# Substitutions in a minibinder designed against FlgN

The target was the FlgN protein of Nesterenkonia, and the starting design was a 66-residue minibinder with three helices.

Target sequence: MSANALSTRLWRERELLDLLQFKLEEQQLLLLSGKSQWIDHATREIESVVDKLQGASLSRAVESAHLASSLGLAGDVTLTQLAAAVEDPAWREVLEQHLRALRDSASTITALRDTNSSYLRAAQRAAQESLAALDPAGSASSTDTGPRLIDTDL

Starting design: MSKKFSKSEEKVIKEIKKAIEELKKYPDSGRFLKVLEAYLEALESKNGGGSNIYDVLIEFIKLTAD

Predicted structure:
């Protein structure tokens, strides 16, 4: 059943999008709380989810082409077009719900990623400025190095 | 990472190439093929400072959904 196989792929894709959103929200909390020691770990976890999501999205696109072909459609129809072409109203509603979820997730993730990228760049600049302020002659003269330069809780 | 792809980037590039080969089996897949080939070109051209795999992936999801 091609619609069932596509829906299975869409569920996996949505699970990974939900996980990515969660990891981005975790990263945001770490940045805002000044937990600089965990930022690299949070970034690596996000990268791991993105890698898995790419595979899921590619598999879904191939499965979408398979279903489209079985309906006599071009292999490159979008999910919107595919949902409109599916005759079974129950499967049409399922695909439309998946489509709405993908749109919502993509929008939310884009906003979170933009915000976190801005915070991350600010934190990296502050850390680099602290390291640059350490003279070769005397780290003993450093005064405001360390966690306070990455602290984002106002 | 200017020239070198990480392990996960290499895996993603392989997966894109595999998806291209699978899509070629279906008639009139040109729009998806064009998008995937553009993504592959963007990844391989090493603009890893600006747009990254993250932005490319989200755009792919949007374009294939709508």
């Amino acid at each position: 059943m091609s619609a069932n196989a596509l829906s299975t792929r869409l569920w996996r894709e949505r699970e990974l999008l939900d996980l990515l959103q969660f990891k981005l929200e975790e990263q945001q909390l770490l940045l805002l709380s000044g937990k600089s020691q965990w930022i690299d770990h949070a970034t690596r976890e996000i990268e791991s989810v993105v890698d898995k999501l790419q595979g899921a999205s590619l598999s879904r696109a191939v499965e979408s082409a398979h279903l489209a072909s079985s309906l006599g459609l071009a292999g490159d129809v979008t999910l919107t077009q595919l949902a409109a072409a599916v005759e079974d109203p129950a499967w049409r509603e399922v695909l439309e719900q998946h489509l709405r979820a993908l749109r919502d997730s993509a929008s939310t993730i884009t906003a979170l990623r933009d915000t976190n990228s801005s915070y991350l760049r600010a934190a990296q600049r502050a850390a680099q400025e602290s390291l640059a302020a350490l003279d070769p002659a005397g780290s003993a003269s450093s005064t405001d190095t360390g966690p306070r330069l990455i602290d984002t809780d106002l | 990472m200017s020239k070198k792809f990480s392990k996960s980037e290499e895996k993603v590039i392989k997966e894109i190439k595999k998806a291209i080969e699978e899509l070629k089996k279906y008639p009139d897949s040109g729009r998806f093929l064009k998008v995937l080939e553009a993504y592959l070109e963007a990844l391989e051209s090493k603009n890893g400072g600006g747009s990254n795999i993250y932005d490319v992936l989200i755009e792919f999801i949007k374009l294939t959904a709508d």

Helix 1 of the binder lay along target Q54, L58 and V62. The following loop and the start of helix 2 met target A65, H66 and S69, as well as the target loop from A74 to V77. Helix 3 ran from Y54, set against target L24, V50, I109 and R113, to a C-terminal stretch that hydrogen-bonded with the backbone of target L79 and T80. Binder D55 and D66 formed salt bridges with target R113 and R103, respectively.

Every structure and every effect on binding described here was predicted by computation, not measured. All substitutions were in the binder, and each mutant was compared with the parent sequence, the best design at that point.

## 1. V12L

V12L was predicted to be harmless, with no clear gain. In helix 1, valine and leucine both packed against target Q54. The longer side chain found no new partner, and the parent sequence was kept.

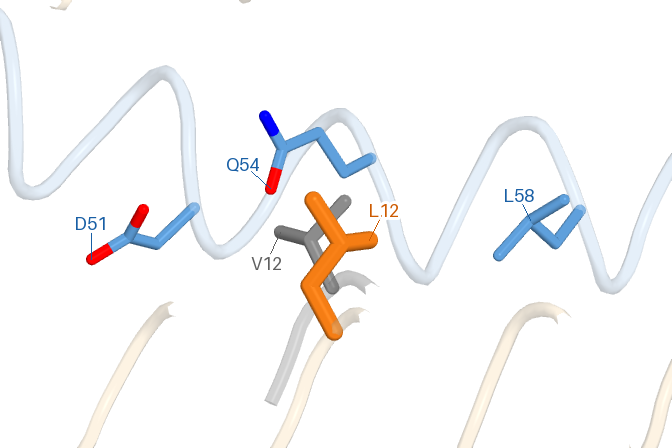
V12L beside target D51, Q54 and L58, with the old side chain gray, the new one orange and target residues blue. Only one of the repeated predictions is pictured each time, with dashes for its possible hydrogen bonds; a bond that most other predictions lack is treated as absent in the text.

## 2. D66Q

With D66Q, predicted binding was essentially unchanged. The C-terminal aspartate had formed a salt bridge with target R103 and a backbone hydrogen bond to target T78. Glutamine gave up both and bonded through its backbone to target T80, which binder A65 held less fully. The terminal salt bridge thus appeared dispensable, but the parent sequence stayed.

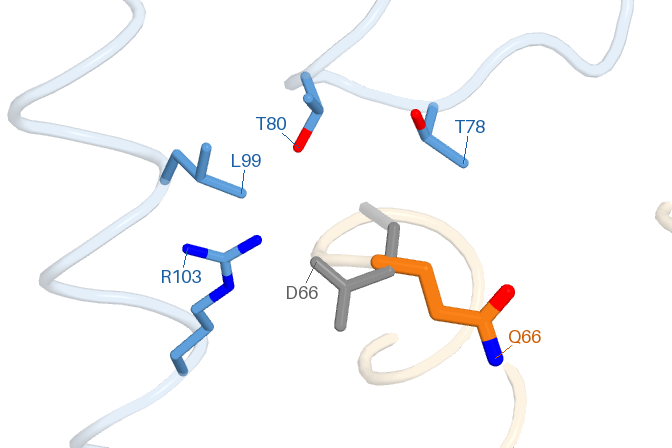
D66Q with target T78, T80, L99 and R103.

## 3. D28W and R31N

Predicted binding was weaker with D28W and R31N. Binder D28 had made backbone hydrogen bonds with target G75 and D76, and binder R31 had packed against and bonded to that same D76. Tryptophan merely rested on target G75, while asparagine had no lasting contact. A looser hold on the target loop probably explained the loss, and the pair was discarded.

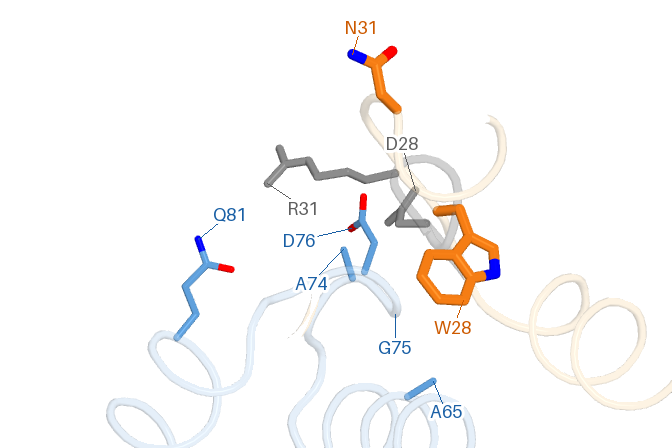
D28W and R31N near target A74, G75 and D76.

## 4. R31Q and F32R

R31Q with F32R was predicted to be harmful, and no reliable binding arrangement emerged. In the parent sequence, both helix 2 residues lay against target D76, and F32 also reached target V77. Removing one positive charge beside the aspartate and placing another against the valine may have disturbed this patch. Neither substitution was kept.

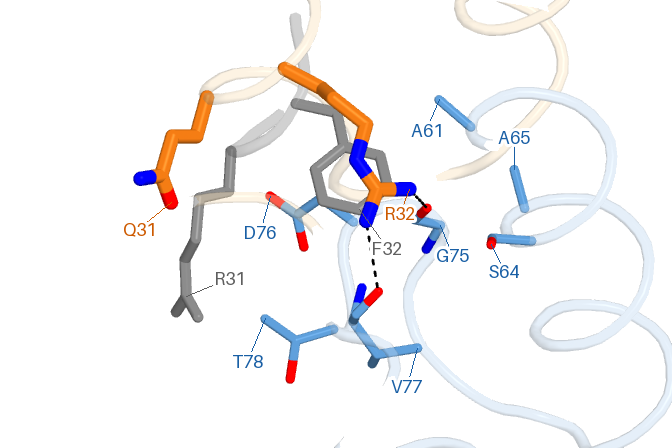
R31Q and F32R with target G75, D76, V77 and T78.

## 5. L63V and D66N

L63V and D66N left predicted binding about the same. Leucine and valine at position 63 each only grazed target T78. Asparagine kept the backbone bond to that threonine and replaced the salt bridge to target R103 with a neutral hydrogen bond, again suggesting that position 66 needed no side-chain charge. The parent sequence was retained.

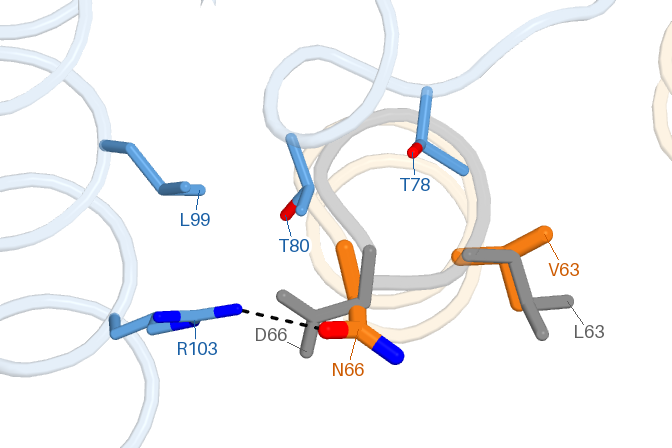
L63V and D66N with target T78, T80, L99 and R103.

## 6. I61E and D66P

The mutant carrying I61E and D66P had much weaker predicted binding and could not be placed with confidence. Binder I61 had packed against target L53, a nonpolar surface poorly suited to a carboxylate. Proline, with its rigid backbone, may also have distorted the C-terminus next to target T78. The two effects could not be separated, and both substitutions were dropped.

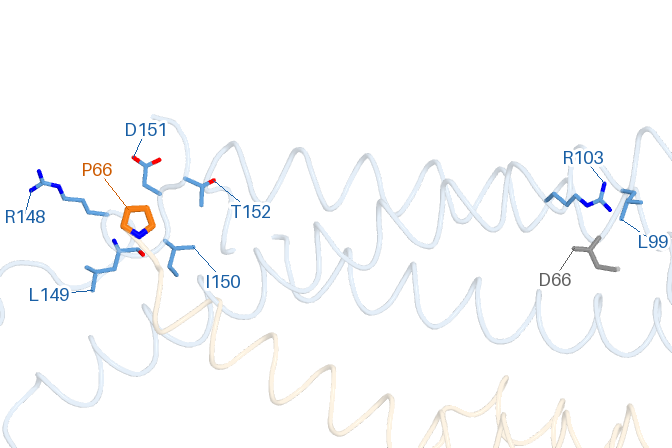
D66P near target L99 and R103, with the mutant laid onto the earlier design's pose.

## 7. Y26W and P27L

Y26W and P27L together were predicted to be very harmful, leaving the binder's position uncertain. Y26 had lain against target A65, H66 and S69 and hydrogen-bonded to the histidine, while the P27 backbone had bonded with target G75. Tryptophan may have been too bulky, or the loop may have lost its shape without proline. The parent sequence was unchanged.

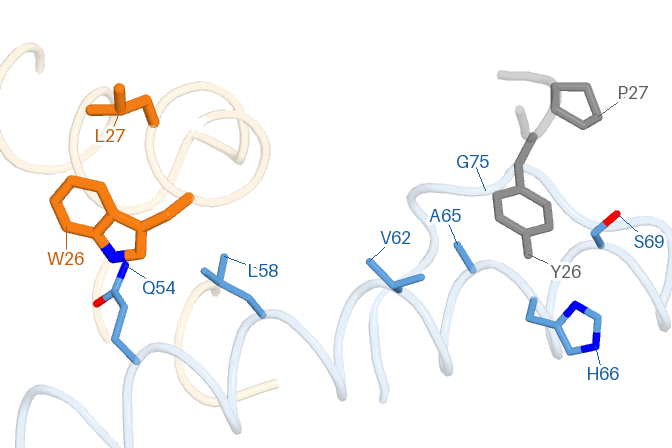
Y26W and P27L near target A65, H66, S69 and G75, with the mutant laid onto the earlier design's pose.

## 8. P27E and A65R

Predicted binding was far weaker for P27E with A65R, and the modelled complex was unreliable. Both original residues had made backbone hydrogen bonds, P27 with target G75 and A65 with target L79 and T80. Besides removing the proline, the mutant put a long, charged side chain near target L99, L102 and R103, plausibly a poor match. It was set aside.

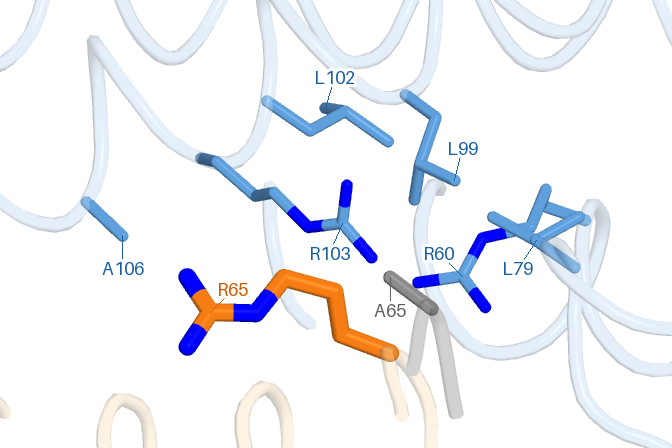
A65R with target R60, L79, L99, L102 and R103.

## 9. P27I and F60Q

P27I and F60Q made predicted binding much weaker, with no dependable placement on the target. F60, in helix 3, had covered target S57, L58 and A61, a largely nonpolar patch that glutamine would be expected to fill poorly. Every replacement of binder P27 had now accompanied a large loss, although always alongside another substitution. Neither change was carried forward.

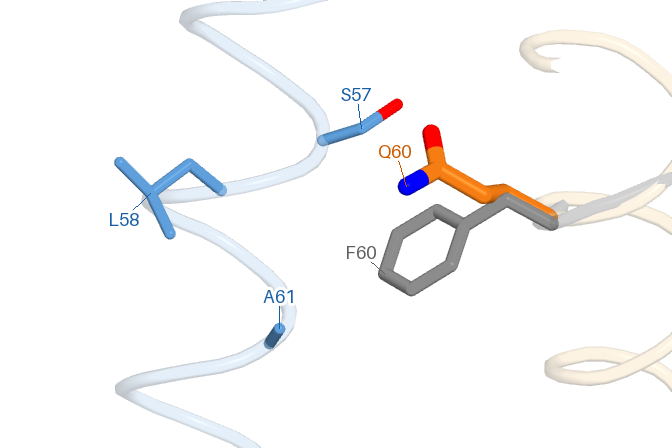
F60Q with target S57, L58 and A61.

## 10. D55L and L63Y

D55L with L63Y was predicted to be harmless. Leucine exchanged the salt bridge to target R113 for packing against that arginine, whose long side chain has a nonpolar stem. Tyrosine at position 63, like the leucine before it, scarcely reached target T78. With no clear benefit, the parent sequence stood.

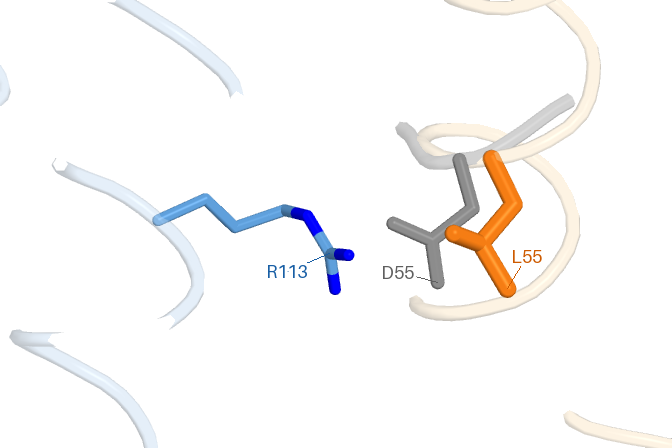
D55L beside target R113.

## 11. I16L

Predicted binding was stronger with I16L. Isoleucine in helix 1 had only brushed target Q54 and L58, whereas leucine packed against the latter. Leucine branches farther from the backbone and is a better helix former, and either property may have helped. Although binder F60 lost contact with target S57, this mutant became the parent sequence.

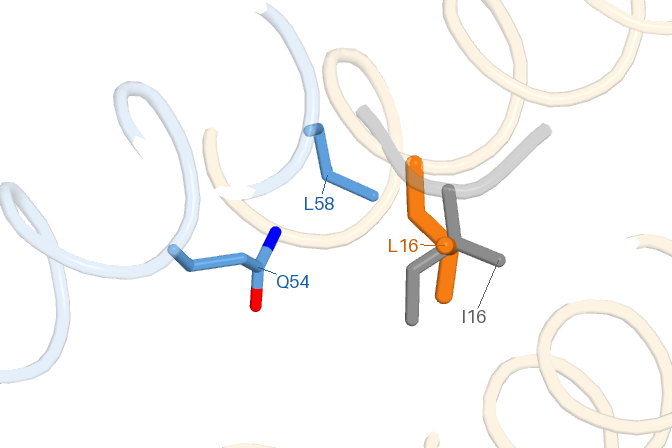
I16L with target Q54 and L58.

## 12. S8V and Y26P

S8V combined with Y26P was predicted to be strongly harmful, and no trustworthy complex was obtained. Valine lacked the hydroxyl with which binder S8 had bonded to target D51. Proline removed the ring that had covered target A65, H66 and S69, and probably constrained the loop differently next to binder P27. The pair was not kept.

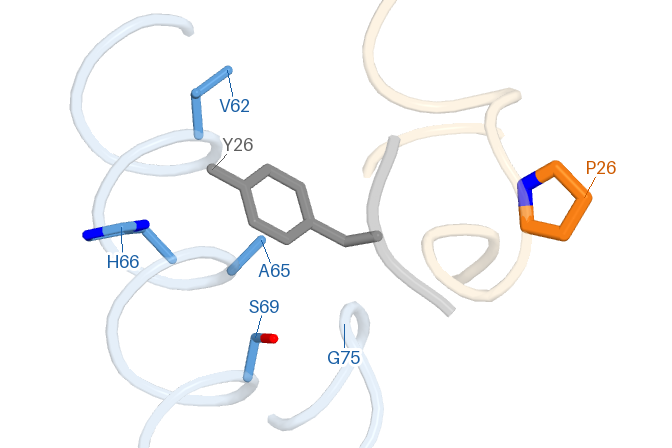
Y26P near target A65, H66 and S69, with the mutant laid onto the earlier design's pose.

## 13. E15D and K62R

E15D and K62R gave weaker predicted binding. Arginine kept the lysine's packing on target A106 and added hydrogen bonds to that residue's backbone and to target T110. At position 15, glutamate had lightly touched target D51, Q54, G55 and L58, and aspartate only skimmed L58. The contacts did not explain the loss, though aspartate may have destabilized helix 1. The parent sequence remained.

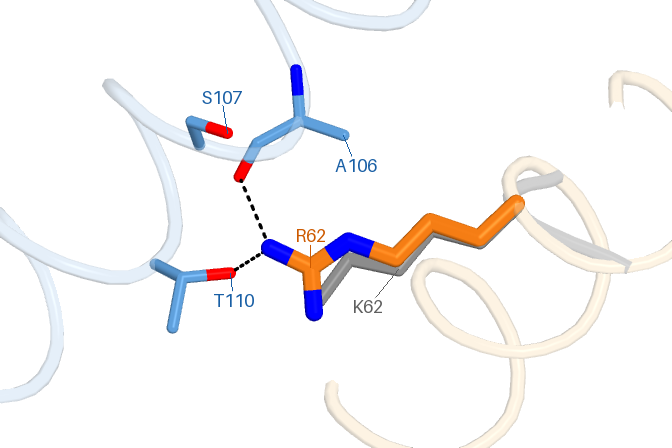
K62R with target A106, S107 and T110.

## 14. Y26I and Y54F

Y26I together with Y54F was predicted to be helpful. Isoleucine still packed against target A65 and H66, but lost the hydrogen bond and the contact with target S69. Phenylalanine stayed on target I109 and R113, without the tyrosine's steady contacts to target L24 and V50. Elsewhere, the backbone of binder G30 bonded to target D76, and binder F60 regained target S57.

Removing a hydroxyl from the mostly nonpolar site around position 54 may have been favorable, but neither substitution was tested alone. Both entered the parent sequence.

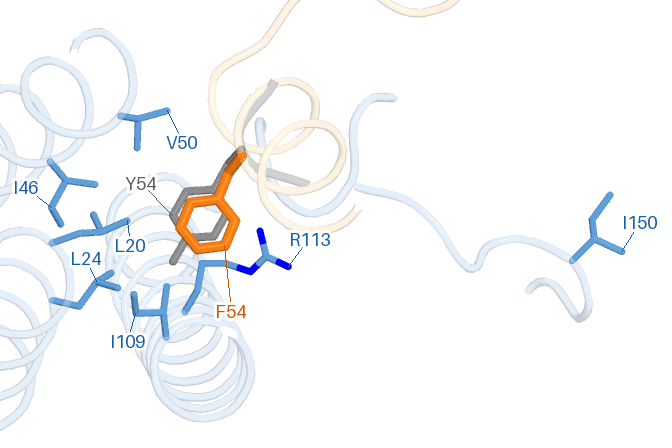
Y54F with target L20, L24, I46, V50, I109 and R113.

## 15. F60Y and A65I

With F60Y and A65I, predicted binding was far weaker. Tyrosine kept the phenylalanine's contact with target L58 but lost target S57 and A61. Isoleucine preserved the backbone bonds to target L79 and T80 and added packing against target L99 and L102. The contacts thus cast more suspicion on the added hydroxyl at position 60, without establishing it as the cause. The mutant was discarded.

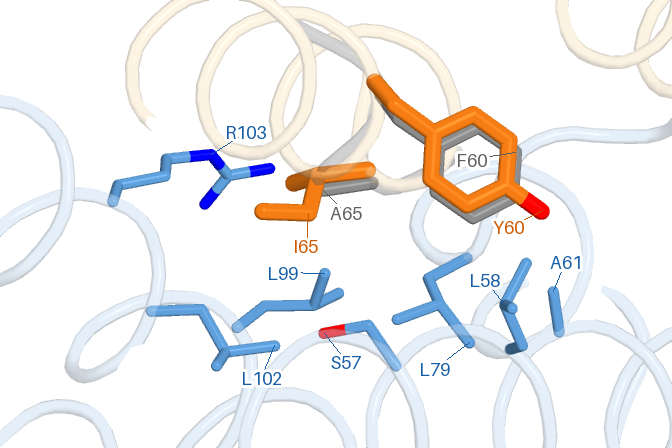
F60Y and A65I with target S57, L58, A61, L79, L99 and L102.

## 16. S29N and G30R

S29N and G30R were predicted to be harmful. Asparagine packed against target G75, which serine had hardly reached. However, arginine lost the glycine's backbone hydrogen bond to target D76 and formed no salt bridge in return. The start of helix 2 may have needed glycine's small size or flexibility, and the parent sequence was kept.

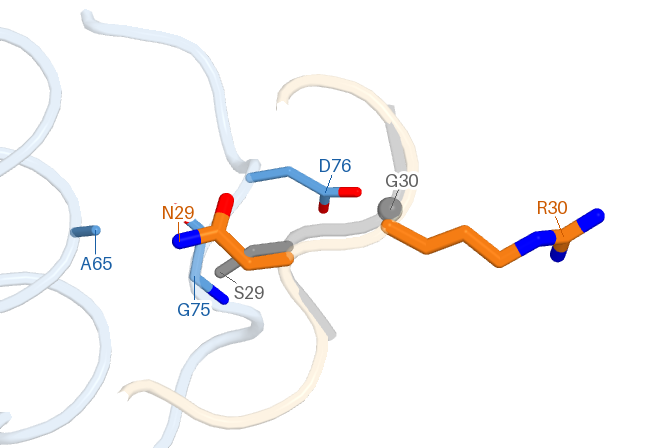
S29N and G30R with target A65, G75 and D76.

## 17. V12S and A65I

V12S with A65I produced stronger predicted binding. Serine kept a backbone hydrogen bond to target Q54 but gave up the valine's packing against target D51 and Q54, and binder E15 gained a bond to that glutamine. Isoleucine packed against target L79, L99, L102 and R103, retaining the backbone bonds to target T80 but not the one to L79. Binder F60 moved off target S57 and L58.

Filling a nonpolar pocket from position 65 was a plausible source of the gain, although V12S may have contributed. The result also pointed to F60Y as the likelier liability in mutant 15. Both new substitutions were kept.

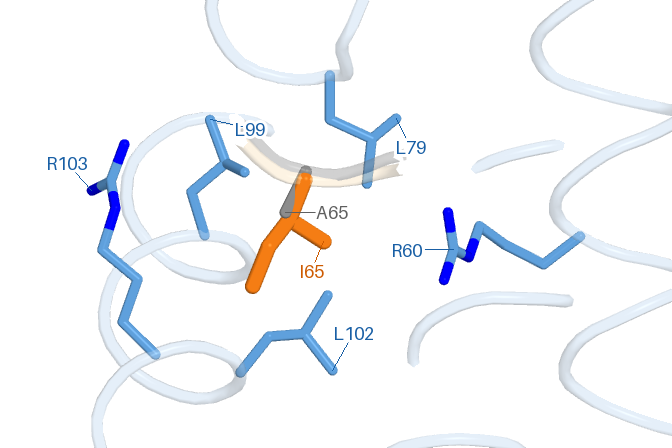
A65I with target R60, L79, L99, L102 and R103.

## The best design and what the predictions favored

The best design was mutant 17, which carried V12S, I16L, Y26I, Y54F and A65I. Its predicted binding was far stronger than that of the starting design, and its interface was modelled with confidence.

Final design: MSKKFSKSEEKSIKELKKAIEELKKIPDSGRFLKVLEAYLEALESKNGGGSNIFDVLIEFIKLTID

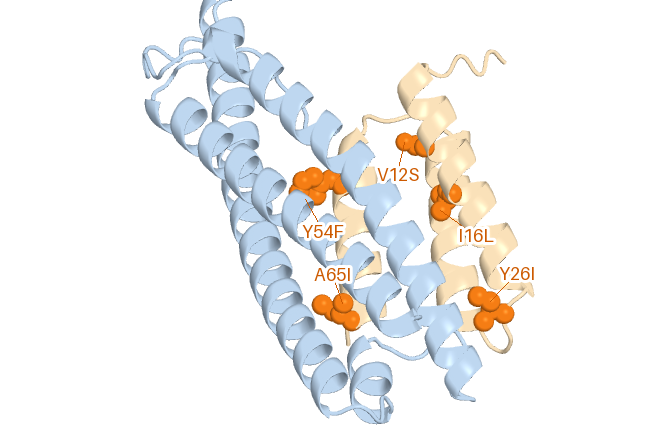
The final complex, with the target pale blue, the binder pale orange and side chains that differ from the start as orange spheres.

The predictions favored well-fitted nonpolar side chains against the target helices. Binder L16 packed on target L58, and binder I26 on target A65 and H66. In helix 3, F54 sat among target L20, L24, I46, V50 and I109; F60 met target A61; I61 met target L53; and I65 reached target L79, L99 and L102. Only I16L was shown to help on its own, since the other retained substitutions came in pairs.

Against the target loop, the predictions favored keeping binder P27, D28, G30, R31 and F32, which held target G75 and D76 largely through backbone hydrogen bonds. They also favored a C-terminus whose backbone could pair with target L79 and T80. Binder positions 12, 55 and 63 tolerated varied side chains, and position 66 accepted neutral amides, so neither starting salt bridge appeared essential.

Judging from paired substitutions, the changes to avoid were polar groups at binder positions 60 and 61, arginine at 30, 32 or 65, tryptophan at 26 or 28, proline at 26 or 66, and replacement of P27.